Interviewer: This site on acylphosphatase asks a binder to cover helices and neighbouring strands, where charged, polar and nonpolar groups sit side by side. Any polar group taken out of water needs a new partner.

The target is: MAQKTIRAVVSGRVQGVCFRAYTREAALRYGVKGWVRNLPDGSVEALVSGDADRVERMIAWLHQGPPSSRVSRVTLEEIEPPDEQFTAFEIRYW

The starting minibinder is: MSRARRLGLELVREIRELDEEEGVDLVPFITFYPDNTFAITGFVRHRNSNGTTTYDVVVRLRADFRADNPDSERRLRELKRALEEAVEELAQ

Co-folded model of the target and the binder:
């Protein structure tokens, strides 16, 4: 199966709306791994890794976010998988 | 399927047809929520020279898909009109 790793930066009203918690829930539902974190500029950054089809579904979800959010910009970069092995999808605070 | 939900899905289809006709790289997303609402968001996609891709929102819609809500149908028509105007501006 084709594997894909995507870095996504999501901007808008995306902090303070449980975005990270909903992102982790969505990642578990779609079966992808990686992490999500808040950035100091008010955006949310996510690294999403897994089967290409599942990653695409997760990326589509990130364009909407949870109901209380208002996504205005998404920037995507396909990257080589990092040396770090992902076993779950986690919220990062660093 | 309620009339409002059917209209929302038709609007997503029309966004895709406008993209094909206008040469604007427009990408629609639709989400249905447990509170009997749905959201349609239209983004213009830009492929950047540094290999990244940026999506910028150009239209947002949230509506109630219960069949007997005339406000939802009116809002969908208003947002369809706003979407058509936004797409025309991007195509110029």
């Amino acid at each position: 199966m084709a594997q894909k790793t995507i870095r996504a930066v999501v901007s808008g009203r995306v902090q303070g709306v449980c975005f990270r918690a909903y992102t982790r829930e969505a990642a578990l539902r779609y079966g992808v791994k990686g992490w999500v974190r808040n950035l100091p500029d008010g955006s949310v950054e996510a690294l999403v890794s897994g089967d290409a089809d599942r990653v695409e579904r997760m990326i589509a979800w990130l364009h909407q976010g949870p109901p209380s959010s208002r996504v205005s910009r998404v920037t995507l970069e396909e990257i080589e998988p990092p040396d770090e092995q992902f076993t779950a999808f986690e919220i990062r605070y660093w | 399927m309620s009339r409002a939900r059917r209209l929302g899905l038709e609007l997503v289809r029309e966004i895709r047809e406008l993209d094909e006709e206008e040469g604007v790289d427009l990408v629609p997303f639709i989400t249905f929520y447990p509170d009997n609402t749905f959201a349609i968001t239209g983004f213009v996609r830009h492929r950047n020279s540094n290999g990244t891709t940026t999506y910028d929102v150009v239209v947002r819609l949230r509506a109630d898909f219960r069949a007997d809500n005339p406000d939802s149908e009116r809002r969908l028509r208003e947002l369809k009109r706003a979407l058509e105007e936004a797409v025309e501006e991007l195509a110029q």

Designer: Every structure here is computed, and every gain, loss or lack of change is an estimate rather than a measurement.

Interviewer: The first round edits the binder with Phe29→Leu, Val57→Trp and Arg62→His. Phe29 rests against target Ala60 and His63, with a backbone hydrogen bond to Gln64. Val57 pairs backbones with target Ser72, and Arg62 grazes target Pro67. What happens?

Designer: Binding is predicted to weaken greatly, and no reliable bound arrangement emerges. Tryptophan may crowd the strand pairing, but the three effects cannot be separated.

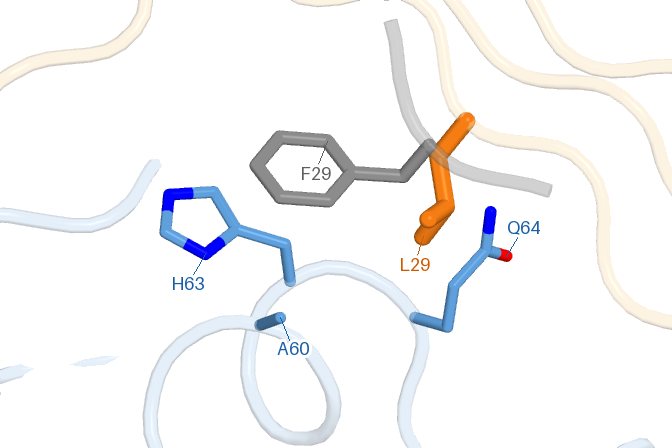
Phe29→Leu is overlaid on the earlier pose near target Ala60, His63 and Gln64, with the old side chain gray, the new orange and target residues blue. Only one of the repeated predictions is pictured each time, with dashes for its possible hydrogen bonds; the text goes by what most predictions agree on, which may be fewer bonds.

Interviewer: What about Phe29→Met and Arg62→Pro, at two of those positions?

Designer: That variant is expected to be a weaker binder than the start. Met29 still meets target Ala60 and His63, but the bond to Gln64 goes, and Pro62 makes no lasting contact. Either the missing ring or proline in a strand could be responsible.

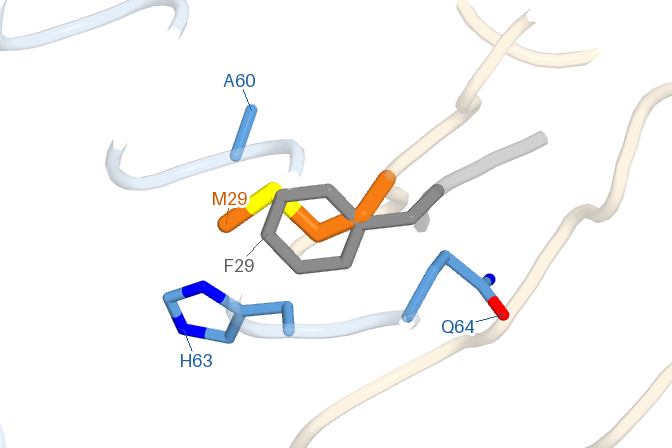
Phe29→Met is shown with target Ala60, His63 and Gln64.

Interviewer: Next come Phe43→Glu, Tyr55→His and Arg62→Ser. Phe43 lies against target His63 and Val71. Tyr55 covers target His63 and Leu76 and pairs backbones with Val74.

Designer: Together they are predicted to be strongly deleterious, leaving the binder's placement uncertain. Making two aromatic positions more polar probably costs nonpolar packing.

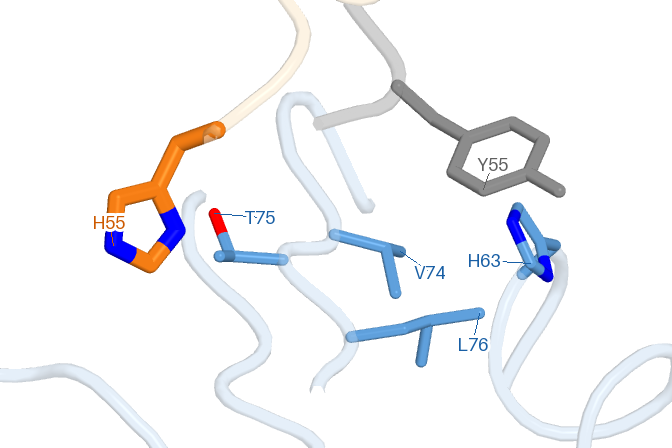
Tyr55→His is overlaid on the earlier pose beside target His63, Val74, Thr75 and Leu76.

Interviewer: And Tyr33→Phe, Thr41→Val and Phe43→Ala? These all sit in the binder's sheet, where Tyr33 contacts target Pro67 and Thr41 hydrogen-bonds to target Gln64.

Designer: This round is predicted to strengthen binding and becomes the running best. Phe33 brushes target Trp61 and Gln64, while Val41 presses on target His63, which Ala43 only skims. Binder Thr31 trades its contact with target Gln64 for a hydrogen bond to the Ala60 backbone. Binder Ala39 and Val57 gain contacts with target Gln64 and Val71, respectively. Less bulk may let the sheet settle differently, though no single edit can take the credit.

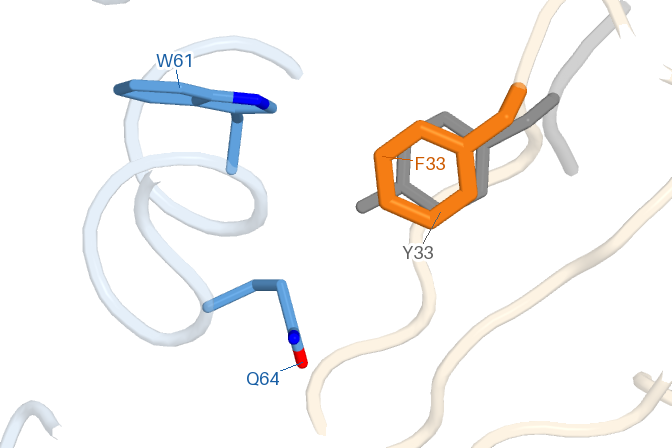
Tyr33→Phe appears near target Trp61 and Gln64, with the old binder overlaid on the new pose.

Interviewer: Building on that, what does Arg5→Glu do? Arg5 sits in the binder's first helix, without a persistent target contact.

Designer: It is predicted to be neutral and is not kept. Glutamate makes no lasting contact either, which probably explains the indifference.

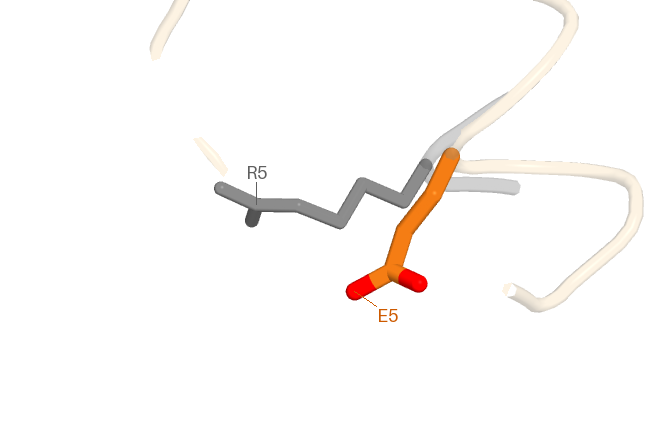
Arg5→Glu is shown with no target residue close enough to draw.

Interviewer: How about Phe29→Ser, Phe32→Trp and Phe33→His? On the target, Phe29 covers Ala60 and His63, Phe32 grazes Tyr30, and Phe33 brushes Trp61 and Gln64.

Designer: A weaker binder is expected. Ser29 reaches only target Ala60, Trp32 has no stable contact, and His33 hydrogen-bonds to target Gln64. That bond apparently cannot repay the lost packing.

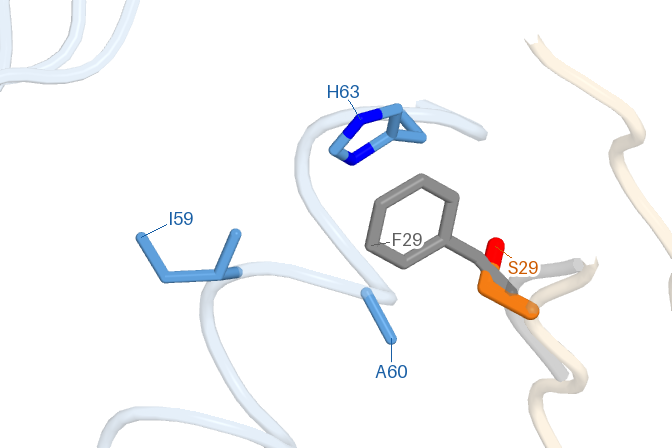
Phe29→Ser is shown with target Ile59, Ala60 and His63.

Interviewer: Asp56→Glu lengthens a side chain that forms a salt bridge with target Arg73. Does that matter?

Designer: Predicted binding is essentially unchanged, and aspartate stays. Glu56 only skims target Ser72 and Arg73, suggesting that the bridge contributes little.

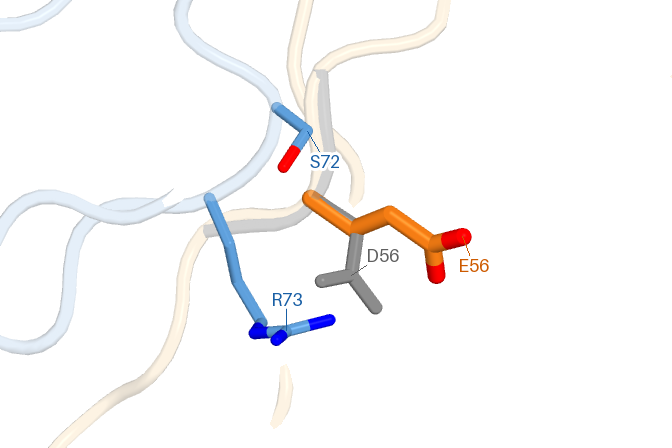
Asp56→Glu is shown with target Ser72 and Arg73.

Interviewer: Then Tyr55→Val, replacing the ring that lies on target His63 and Leu76?

Designer: It is predicted to weaken binding sharply. Val55 retains target His63 and the backbone pairing with Val74, but loses Leu76. Hydrogen bonds from binder Thr31 to target Ala60 and binder Thr54 to target Thr75 also disappear. Valine suits strands, but seems too short to span this patch.

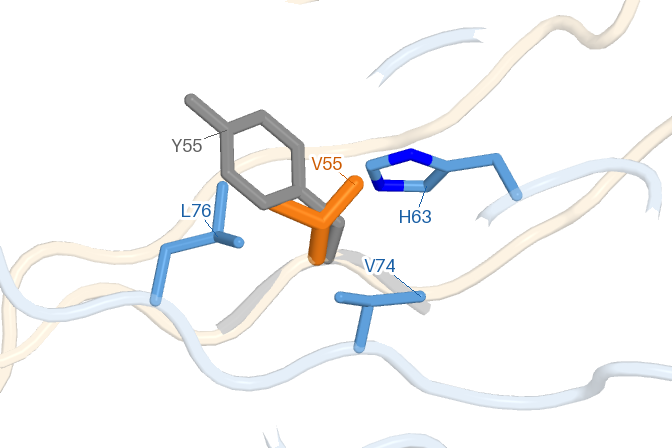
Tyr55→Val is shown with target His63, Val74 and Leu76.

Interviewer: Now Phe29→Tyr, Thr31→Phe and Asp56→Gln. Phe29 covers target Ala60 and His63, Thr31 bonds to target Ala60 and touches Trp61, and Asp56 pairs with target Arg73.

Designer: This is expected to be a far weaker binder, with no dependable placement. A ring replacing the small threonine may collide with the target helix, though that edit is not isolated.

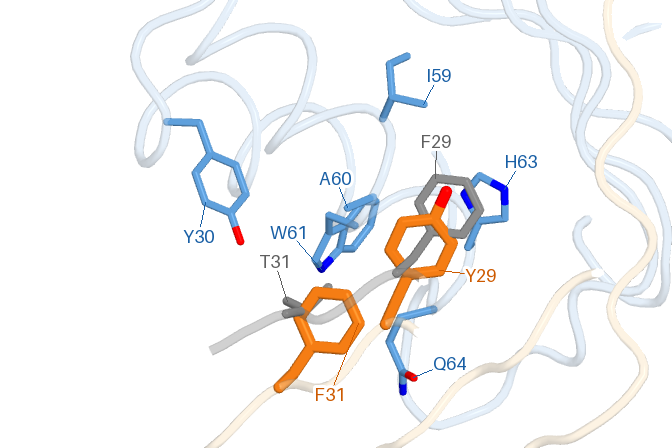
Thr31→Phe and Phe29→Tyr are shown with target Tyr30, Ile59, Ala60, Trp61, His63 and Gln64.

Interviewer: What of Thr54→Ser? Thr54 leans on target Arg73 and hydrogen-bonds to Thr75.

Designer: The prediction is neutral, so threonine remains. Serine preserves both contacts, although binder Thr31 loses its bond to target Ala60. The methyl group looks dispensable.

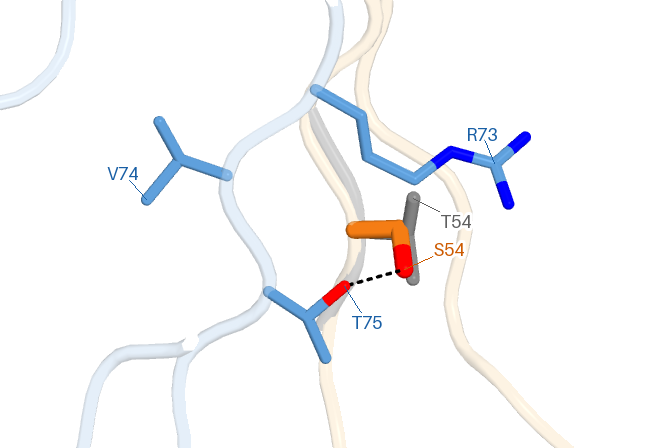
Thr54→Ser is shown with target Arg73, Val74 and Thr75.

Interviewer: And Phe29→Pro alone, at the position facing target Ala60 and His63?

Designer: That is predicted to be severely deleterious, and the bound geometry becomes uncertain. Proline removes both the aromatic ring and a backbone hydrogen-bond donor, so packing and strand structure may both suffer.

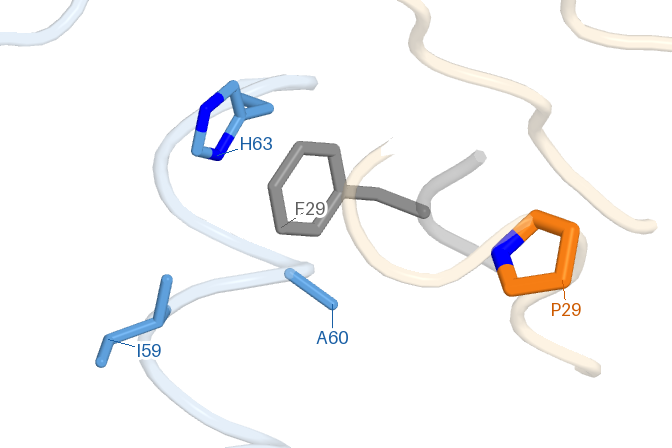
Phe29→Pro is overlaid on the earlier pose near target Ile59, Ala60 and His63.

Interviewer: Ala43→Gln changes a residue that just reaches target His63. How does it fare?

Designer: Much weaker binding is predicted. Gln43 lies against target His63 and hydrogen-bonds to it, but binder Val41 loses its contact there. The larger side chain may keep the sheet from sitting close.

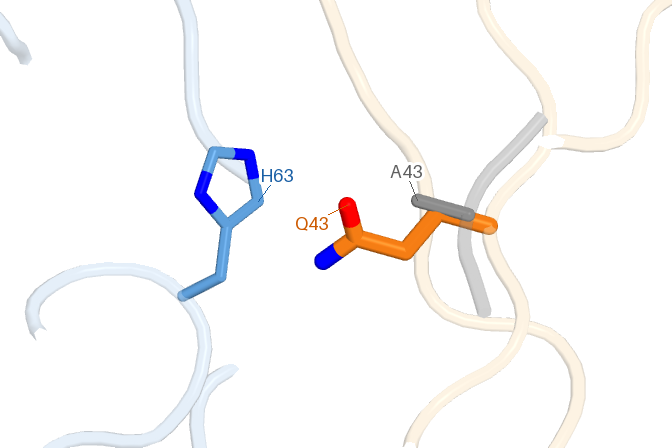
Ala43→Gln is shown with target His63.

Interviewer: Consider Thr54→Lys, Tyr55→Gln and Asp56→Pro. This stretch runs along target Arg73 through Leu76, with Tyr55 also meeting target His63.

Designer: The combination is predicted to weaken binding greatly, and gives no trustworthy complex. Proline could distort the pairing strand, lysine could repel target Arg73, and glutamine lacks the ring.

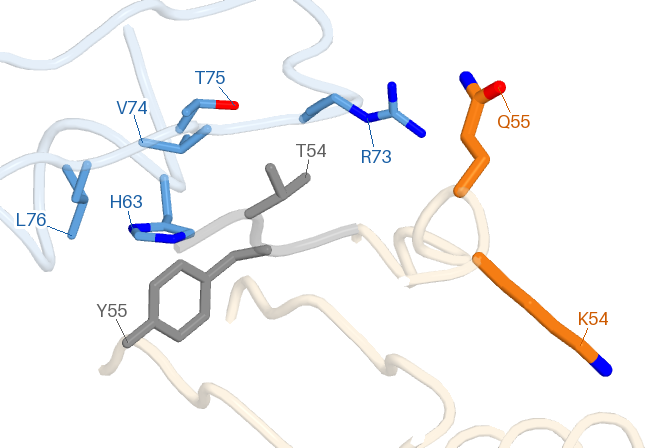
Thr54→Lys and Tyr55→Gln are overlaid on the earlier pose beside target His63 and Arg73 through Leu76.

Interviewer: What if Thr53→Phe accompanies Tyr55→Val? Thr53 pairs backbones with target Leu76, which the Tyr55 ring also touches.

Designer: The variant is expected to be a much weaker binder than the running best, and its position is unresolved. Valine alone already carries a large predicted cost, so phenylalanine's share is unclear.

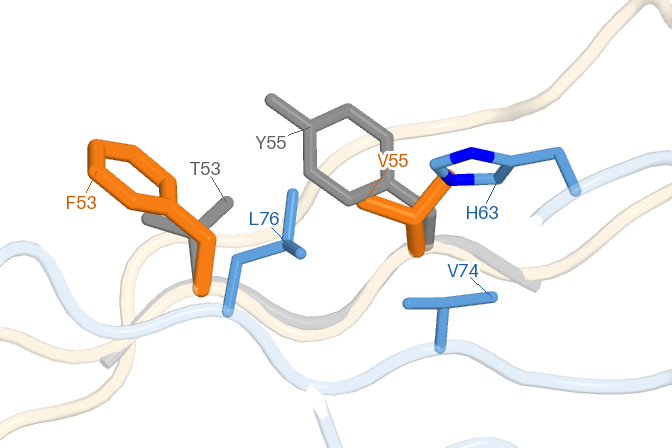
Tyr55→Val and Thr53→Phe are shown with target His63, Val74 and Leu76.

Interviewer: And Ile30→Val with Tyr55→Trp? Ile30 grazes target Ala60, while Tyr55 spans target His63 and Leu76.

Designer: The pair is predicted to be deleterious. Val30 still grazes, and Trp55 keeps tyrosine's contacts while adding packing against target Val74. Binder Thr31 loses its bond to target Ala60, but that also happens in a neutral round, so the contacts do not explain this result.

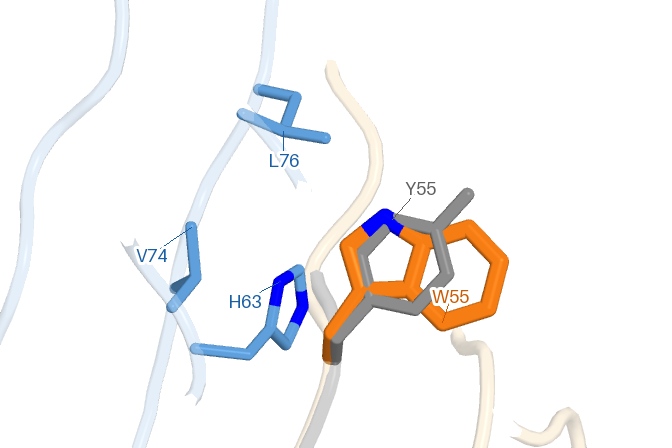
Tyr55→Trp is shown with target His63, Val74 and Leu76.

Interviewer: Next are Phe33→Leu, Ala43→Ile and Tyr55→Phe. Phe33 lightly meets target Trp61 and Gln64, and the other two both touch target His63.

Designer: Binding is predicted to weaken steeply, with no convincing bound arrangement. Crowding at binder position 43 would fit the glutamine result, but the other edits may contribute.

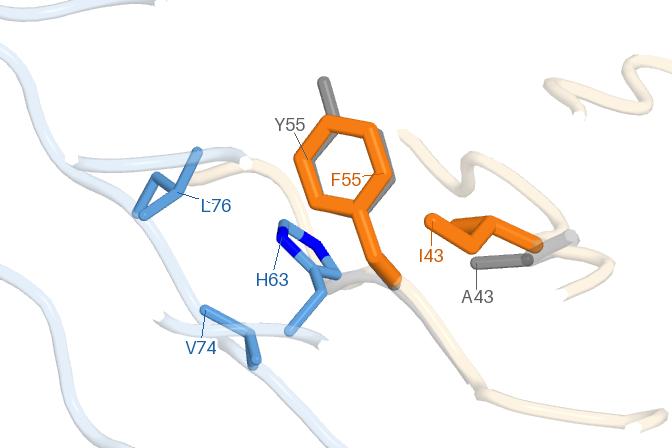
Tyr55→Phe and Ala43→Ile are shown with target His63, Val74 and Leu76.

Interviewer: What about Asp19→Ala? Asp19 is in the binder's first helix and has no lasting target contact.

Designer: It is predicted to be beneficial and joins the running best. Ala19 has no lasting contact either, and the bond from binder Thr31 to target Ala60 disappears, so contacts offer no explanation. Alanine favors helices more than aspartate does and may steady the fold.

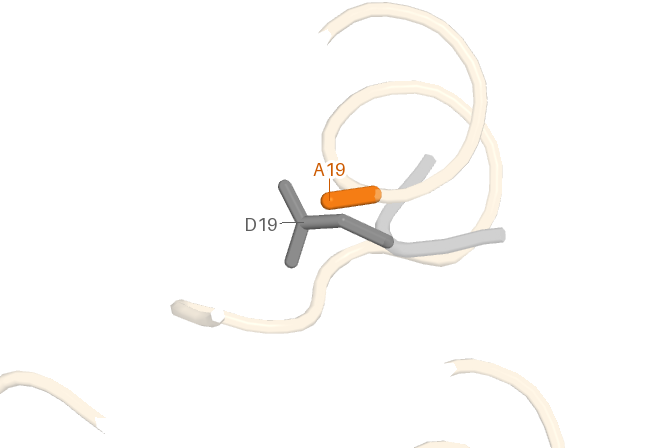
Asp19→Ala is shown with no target residue near enough to draw.

Interviewer: How about Val59→Asp in a binder loop, with Leu79→His in its second helix? Neither old residue consistently touches the target.

Designer: This is expected to be a stronger binder, and both edits are kept. Asp59 forms a salt bridge with target Arg70, while His79 makes no stable contact. Binder Arg60 no longer sits against that like-charged arginine. Binder Thr31 bonds to the backbones of target Ala60 and Trp61 and rests on Trp61, though Val41 loses target His63. Better charge matching is plausible, but neither edit is isolated.

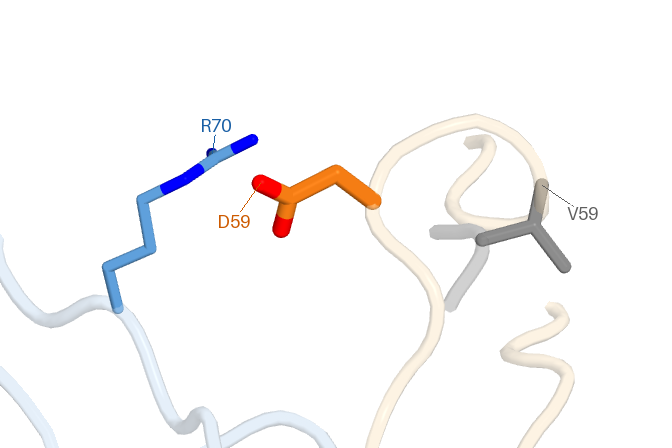
Val59→Asp is shown with target Arg70.

Interviewer: Which design is best overall?

Designer: That one, which is predicted to bind far more strongly than the start, with a confidently modelled interface. It carries Asp19→Ala, Tyr33→Phe, Thr41→Val, Phe43→Ala, Val59→Asp and Leu79→His.

Its sequence is: MSRARRLGLELVREIRELAEEEGVDLVPFITFFPDNTFAIVGAVRHRNSNGTTTYDVVDRLRADFRADNPDSERRLREHKRALEEAVEELAQ

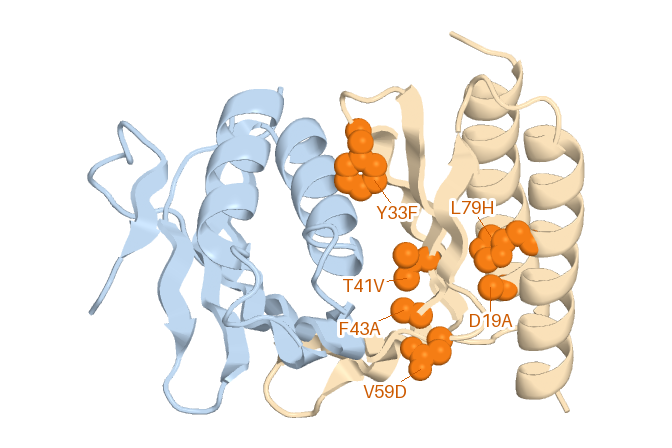
The whole final complex shows the target in pale blue, the binder in pale orange and side chains that differ from the start as orange spheres.

Interviewer: So what does this target want from a binder?

Designer: The predictions favor a strand whose positions 53, 55 and 57 pair backbones with target Leu76, Val74 and Ser72. They favor two aromatic side chains around target His63: Tyr55, which also reaches target Leu76, and Phe29, which also covers target Ala60. Every variant replacing either fares worse, though most include other edits.

With less certainty, they favor a small hydrogen-bonding residue at binder position 31, alanine at 43 and an acid at 59 facing target Arg70. Binder Arg62 sits near that arginine in the final model, so the charge match remains imperfect. Binder positions 54 and 56 tolerate conservative edits, and alanine is preferred to aspartate at 19. The predictions argue against proline in the binder's strands, bulk at position 43, and giving up nonpolar packing for an extra hydrogen bond.